Designing an antibody against bovine gastrotropin

How does an antibody grip a surface that mixes oily rings, positive charges and exposed backbone? This site on bovine gastrotropin has all three, and any polar group buried there needs a partner to replace the water it loses. All structures and binding effects here are computed, not measured.

Target: AFTGKYETESEKNYDEFMKRLGLSSDRIEKGRNFKVISEIQQDGQNFTWSQHYPGGHSISNNFTIGKETEMETVGNKKFKVTVKMEGGKVVVDSANYHHTVEIVDGKLVEVSTFGGVIYERVSKKVA

Starting antibody Fv: VH: QVQLVQSGAEVKKPGASVKVSCKAFGYTIDDYIMHWVRQAPGQGLEWVGWIFDLLGVTNYAQKFQGRVTMTRDTSISTAYMELSRLRSDDTAVYYCARGIKGGLAMDIWGQGTMVTVSS VL: DIQMTQSPSSVSASVGDRVTIACRASESVSSYFNWYQQRPGKAPQLLIYAASKLQSGVPSRFSGSGSGTDFTLTINSLQPEDFATYYCQQDYDARQTFGGGTKLEIK

Modelled complex:
Amino acid sequence: AFTGKYETESEKNYDEFMKRLGLSSDRIEKGRNFKVISEIQQDGQNFTWSQHYPGGHSISNNFTIGKETEMETVGNKKFKVTVKMEGGKVVVDSANYHHTVEIVDGKLVEVSTFGGVIYERVSKKVA
Amino acid sequence: QVQLVQSGAEVKKPGASVKVSCKAFGYTIDDYIMHWVRQAPGQGLEWVGWIFDLLGVTNYAQKFQGRVTMTRDTSISTAYMELSRLRSDDTAVYYCARGIKGGLAMDIWGQGTMVTVSS
Amino acid sequence: DIQMTQSPSSVSASVGDRVTIACRASESVSSYFNWYQQRPGKAPQLLIYAASKLQSGVPSRFSGSGSGTDFTLTINSLQPEDFATYYCQQDYDARQTFGGGTKLEIK
């Protein structure tokens, strides 16, 4: 259901969310309105989720729903997480961070909550 | 039942480093932000920084940038703060504190660790 | 960094009194604002988060109000255990800051 290639078309609360995470004003400005390419391959409960950024930087993560997996952030920090599937949404949940991904009208909708700020990124399917 | 227990007092000379530990009981340490806050004798609270492993994010107060490193070892439920190139004005009680669910407020605090820097 | 200016720096009051402590941020912090209590020789404790929400276990005589730049902590019917130092704190910015503190002393 998630398999495809998606390109960012809009986002909400980017500045406030990144400020809560502690990005500098310079980095926030540089990343505003980035067209990130998300390339997703889903095979049952197994995902390959790649993100391609302007300037050629890419990250890729493999995970299985319900299984603890080591993942890498765009900042090359590694962490362990168990990704869940709830009501057709891919979910990462903790006390201070909540992230959901779902398909709505053929678009990839990502919602992140950190520090009380809700960030939304909507990406259109391009392949 | 949630509790943070810190390592004991330290006495250091200027130029040295100190590494303070903070062991968590009763909750999953990597689900929450861990803050570090210090208080010099007779002075107010000063935020040092926070770490959140799930996002791979650390944030430090400007004055500590380049001198502080915050880490966690989730296998033993322990957070660490290391402060290098110590000066006499780094003498303070250092607290670890857990971030509240859904926010950045500090709801559970360790007992504090006195670090004394003297020549 | 966002500066937090807390006033007064100290106040003397009697049991039963109503006390108000003010805190002003150098720029808007919306409602990302907290109050802490620190009794002598103890670690701080959270009283109020998100400007006005009482932390679990905090008596209802404590209240917080304000948004943007101007915030107030009010203690109604002061009790003996309330004599402590109170700190405001913004958590709007990832780099958080505390006010200078207000020492509440018995009259």

Numbering is sequential along each chain. Antibody residues are labelled heavy or light, and all others belong to the target. Each trial mutates the template, the best design so far.

1. Problem: Frankly, are glutamates in place of heavy Asp31 and heavy Thr58 bad news for binding? Solution: No, predicted binding is about the same, and the template stands. Heavy Glu31, like the aspartate, rests against Ser94 and makes backbone hydrogen bonds with Ala95 and Asn96, which need no particular side chain. Heavy 58, previously without a steady partner, gains a salt bridge to Lys77, to no evident benefit.

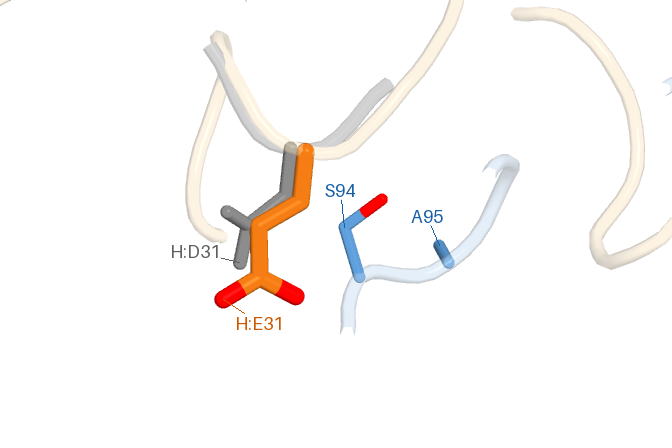
Glutamate (orange) in place of heavy Asp31 (gray), beside target Ser94 and Ala95 (blue). These views use one predicted model apiece and draw its polar contacts as dashes; a bond that most other predictions lack is treated as absent in the text.

2. Problem: Would you expect serine in place of heavy Gly99, with asparagine in place of heavy Lys101, to destabilise the complex? Solution: No, it is predicted to be slightly stabilised, and both mutations enter the template. In CDR-H3, the glycine only grazes Asn96, whereas serine, with its hydroxyl, hydrogen-bonds to it. Heavy 101 leans on Ala95 either way. The new bond may help, but neither mutation is tested alone.

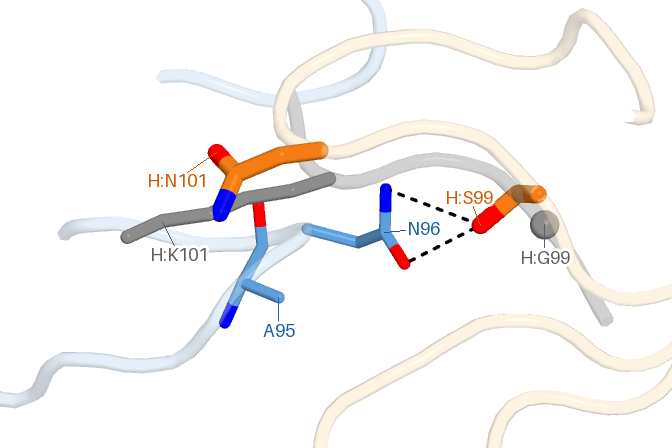
Serine in place of heavy Gly99 and asparagine in place of heavy Lys101, with target Ala95 and Asn96.

3. Problem: How would you summarise the effect of methionine in place of heavy Leu54 and lysine in place of heavy Asn101? Solution: Slightly enhanced predicted binding, so this becomes the template. In CDR-H2, the flexible methionine keeps leucine's contacts with the rings of Phe79 and Tyr97 and trades Val81 for Ser94. The restored lysine still meets Ala95. Either mutation could account for the gain.

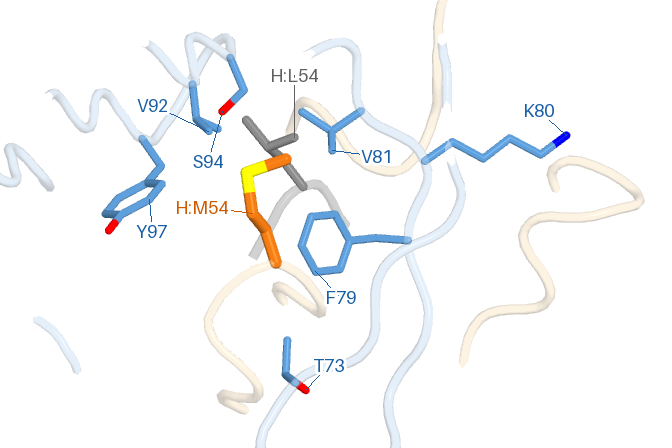
Methionine in place of heavy Leu54, among target Phe79, Val81, Ser94 and Tyr97.

4. Problem: Is serine in place of heavy Asp30, with glutamate in place of heavy Gly56, bad news for binding? Solution: No, the prediction is neutral, and neither is kept. The glycine merely brushes Lys77, while glutamate lies against it and hydrogen-bonds to Thr73 and the backbone of Gly75 and Asn76. Heavy 30 goes from no steady contact to skimming Phe79 and Lys80. The added contacts leave the flat result unexplained.

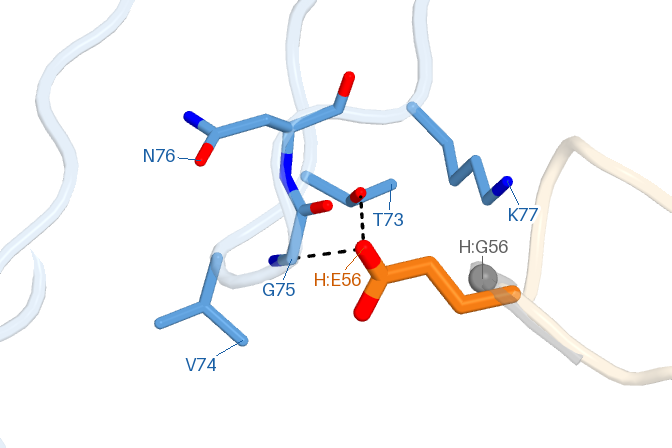
Glutamate in place of heavy Gly56, beside target Thr73, Gly75, Asn76 and Lys77.

5. Problem: Would you expect serine in place of heavy Asp30 and alanine in place of heavy Ile33 to destabilise the complex? Solution: Yes, it is predicted to be less stable, so the template stays. Alanine preserves a CDR-H1 backbone bond to Asn96 but loses isoleucine's packing against Asn96 and Phe114. The bond from heavy Ser99 to Asn96 also disappears. Since heavy 30 has no lasting contact either way, the missing nonpolar bulk is the likelier cause.

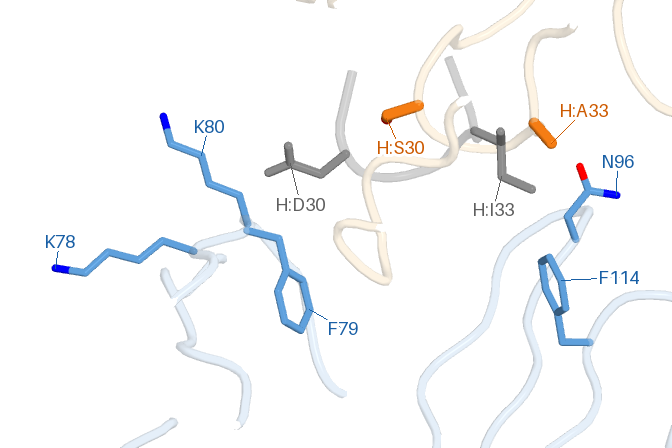
Alanine in place of heavy Ile33 and serine in place of heavy Asp30, with target Phe79, Lys80, Asn96 and Phe114.

6. Problem: What is the binding consequence of arginine in place of heavy Gly56 and aspartate in place of heavy Ile100? Solution: Greatly reduced predicted binding, and both are dropped. Arginine reaches Phe79 and the Lys78 backbone, while heavy Met54 loses Phe79 and Tyr97. Heavy 100 keeps its backbone bond to Asn96. A bulky cation near target lysines may unsettle CDR-H2, though the aspartate could also pay for shedding water.

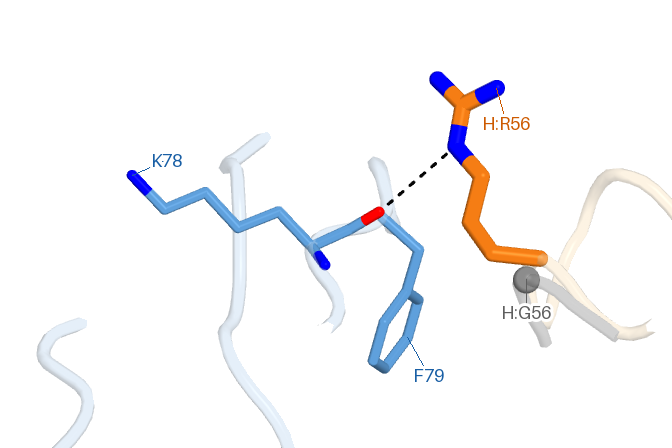
Arginine in place of heavy Gly56, near target Lys78 and Phe79, with the old binder overlaid on the new pose.

7. Problem: Honestly, does binding suffer with leucine in place of heavy Met54 and arginine in place of heavy Ile100? Solution: No, computed binding hardly moves, and the template holds. Leucine regains Val81 instead of Ser94, and arginine maintains the backbone bond to Asn96, although heavy Ser99 loses its own bond there. Both nonpolar side chains at heavy 54 cover Phe79 and Tyr97, which suggests that either can serve.

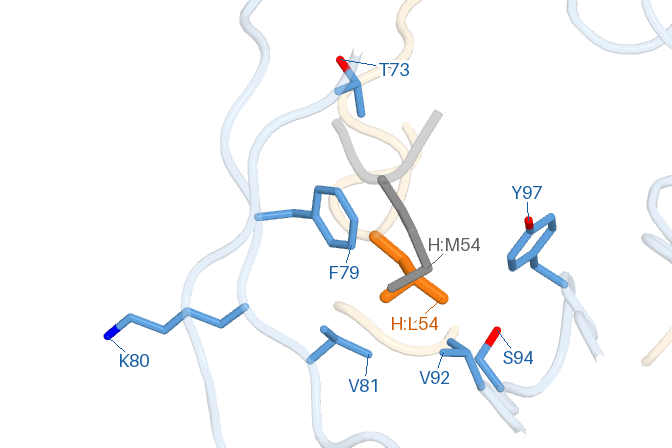
Leucine in place of heavy Met54, among target Phe79, Val81, Ser94 and Tyr97.

8. Problem: Should tyrosine in place of heavy Val57 and glutamine in place of light Tyr92 destabilise the complex? Solution: Yes, modelled stability falls, and neither is retained. Valine only grazes Leu21, whereas the new ring presses on Leu21 and Leu23. In CDR-L3, glutamine keeps the backbone bond to Arg20. However, heavy Asp31 loses its backbone bond with Ala95 and heavy Met54 leaves Ser94, hinting that the fit has shifted.

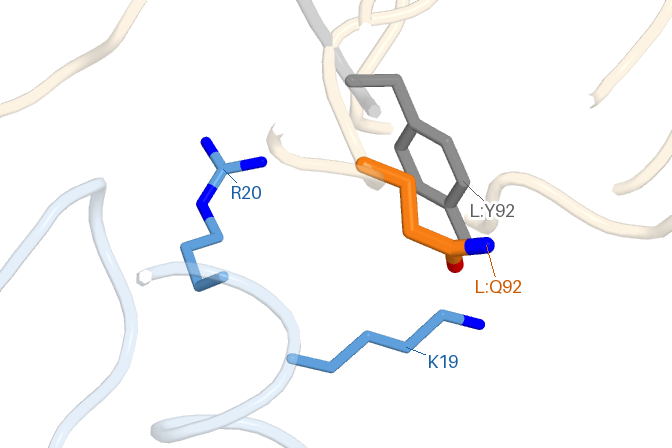
Glutamine in place of light Tyr92, beside target Lys19 and Arg20.

9. Problem: How would you sum up asparagine in place of heavy Asp30, with alanine in place of heavy Ser99? Solution: Essentially unaltered predicted binding, leaving the template as it is. Heavy 30 still lacks a steady partner. Alanine has no hydroxyl and gives up serine's hydrogen bond to Asn96. That bond may be worth little, or new contacts, including a salt bridge from light Glu27 to Lys19, may compensate.

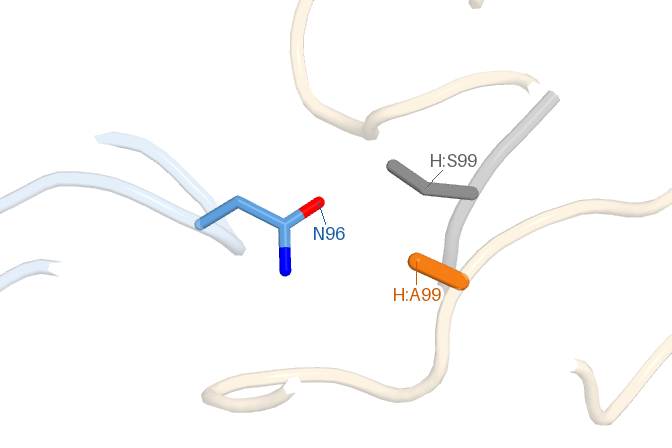
Alanine in place of heavy Ser99, beside target Asn96.

10. Problem: Is leucine in place of heavy Ile33, with tyrosine in place of light Ala94, bad news? Solution: Yes, predicted binding suffers, and the template stays. Leucine retains Phe114 and the backbone bond to Asn96, but no longer nestles against Asn96. Tyrosine settles on Gly22, which alanine only skims, and light Tyr92 loses its bond to Arg20. Leucine branches farther from the backbone than isoleucine and may fit less well, though the tyrosine could share the blame.

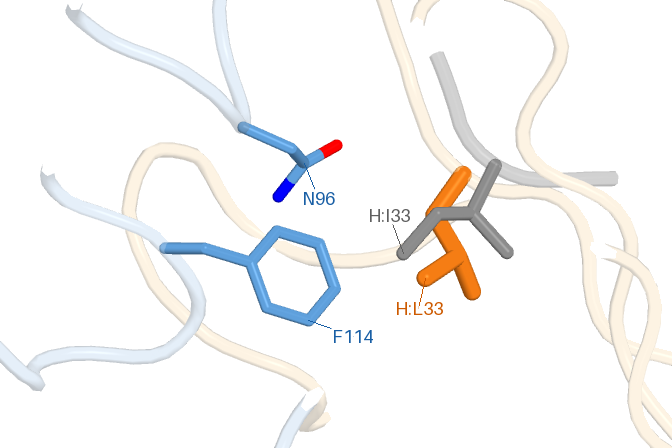
Leucine in place of heavy Ile33, with target Asn96 and Phe114.

11. Problem: Would you expect asparagine in place of heavy Ile33 and serine in place of heavy Gly56 to loosen the complex? Solution: Yes, it is predicted to be destabilised, so both are discarded. Asparagine hydrogen-bonds to Asn96 and still meets Phe114, while serine adds hydrogen bonds with Lys77 and Lys78. Yet heavy Met54 loses Phe79 and Tyr97. The polar gains may not repay that lost packing, or the exchange of hydrocarbon for an amide beside Phe114.

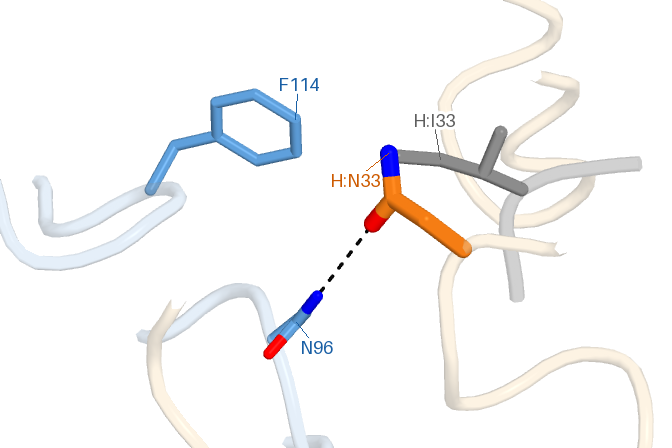
Asparagine in place of heavy Ile33, with target Asn96 and Phe114.

12. Problem: What follows for binding from glutamate in place of heavy Asp31 and valine in place of heavy Ile33? Solution: Little predicted change, and no new template. Glutamate reproduces aspartate's contacts, and valine, like isoleucine, sits against both Asn96 and Phe114. Valine and isoleucine are nonpolar and branch at the beta carbon, which plausibly explains the tolerance.

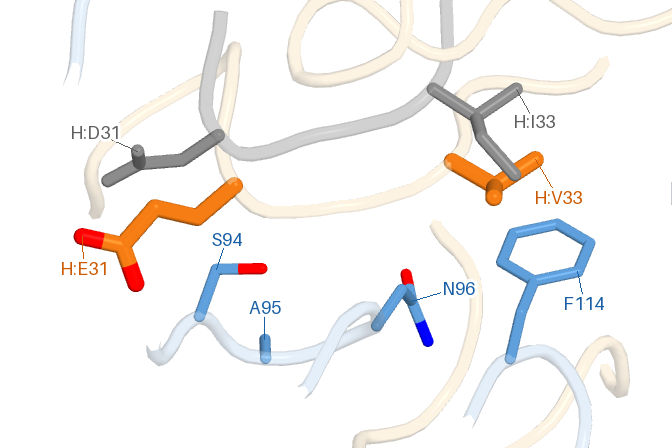
Glutamate in place of heavy Asp31 and valine in place of heavy Ile33, with target Ser94, Ala95, Asn96 and Phe114.

13. Problem: Frankly, are glutamates in place of heavy Asp31 and heavy Gly56 bad news for binding? Solution: No, good news: predicted binding rises, and both join the template. Heavy 31 keeps its contacts. Heavy Glu56 fits against Thr73, Gly75 and Lys77, hydrogen-bonding to Thr73 and the Gly75 backbone, and heavy Arg72 in the framework gains a bond to the Lys78 backbone. An acid probably suits this lysine-rich stretch. Still, heavy Glu56 brings no gain alongside heavy Ser30 in trial 4, so the credit belongs to the combination.

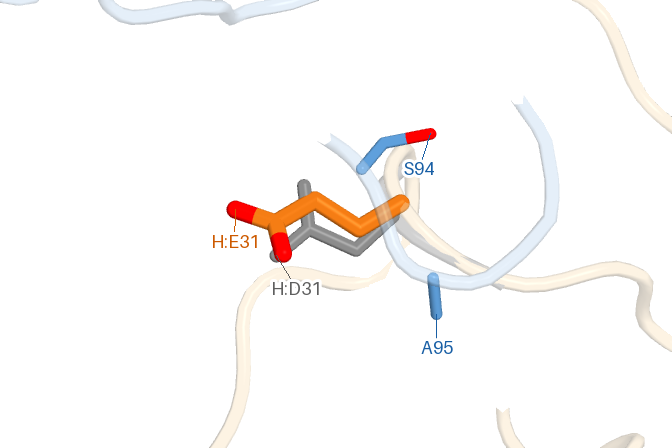
Glutamate in place of heavy Asp31, beside target Ser94 and Ala95.

14. Problem: Would you expect tyrosine in place of heavy Phe52 and glutamine in place of heavy Glu56 to destabilise the complex? Solution: Yes, computed stability drops, and the template is unchanged. Tyrosine keeps the ring's contacts with Asn96, Tyr97 and Phe114, adding hydrogen bonds to Ser94 and nearby backbone. Glutamine retains only Lys77, and heavy Asp30 loses the hold it has on Phe79 and Lys80 in this template. Removing the charge, burying a hydroxyl, or both may be responsible.

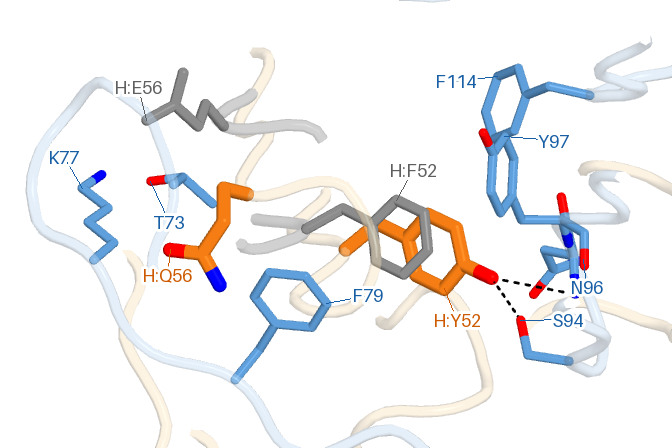
Tyrosine in place of heavy Phe52 and glutamine in place of heavy Glu56, with target Thr73, Lys77, Ser94, Asn96 and Tyr97.

The best design comes from trial 13. It carries heavy Glu31, heavy Met54, heavy Glu56 and heavy Ser99, and is predicted to bind far better than the start, with a confidently modelled interface.

Final design: VH: QVQLVQSGAEVKKPGASVKVSCKAFGYTIDEYIMHWVRQAPGQGLEWVGWIFDMLEVTNYAQKFQGRVTMTRDTSISTAYMELSRLRSDDTAVYYCARSIKGGLAMDIWGQGTMVTVSS VL: DIQMTQSPSSVSASVGDRVTIACRASESVSSYFNWYQQRPGKAPQLLIYAASKLQSGVPSRFSGSGSGTDFTLTINSLQPEDFATYYCQQDYDARQTFGGGTKLEIK

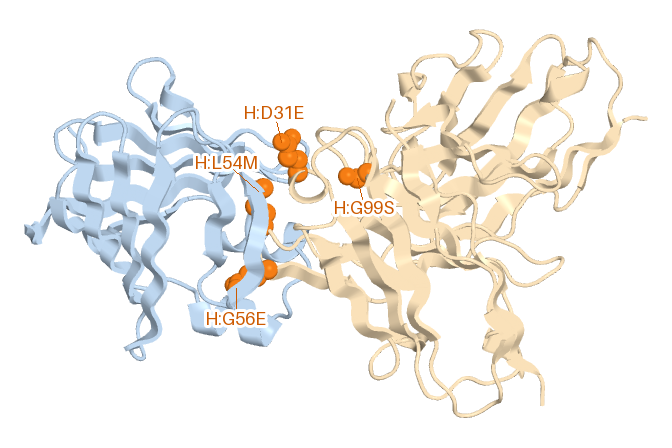
The final complex, with the target pale blue, the binder pale orange and side chains that differ from the start as orange spheres.

What, then, does this target want? The predictions favour a nonpolar centre: a beta-branched isoleucine or valine at heavy 33, and methionine or leucine at heavy 54 against Phe79 and Tyr97. Heavy Trp50, heavy Phe52 and heavy Leu55 help cover Phe114. Backbone bonds from CDR-H1 and CDR-H3 hold Ala95 and Asn96, with a small serine or alanine at heavy 99, while the light chain holds Arg20. Near Thr73 and Lys77, the favoured residue is glutamate at heavy 56, accompanied by heavy Asp30 and heavy Glu31.

Bearing in mind that the mutations come in pairs, the predictions discourage alanine, leucine or asparagine at heavy 33, and arginine, serine or glutamine at heavy 56. They also argue against new tyrosines at heavy 52, heavy 57 or light 94, and against hydrogen bonds gained at the expense of existing packing.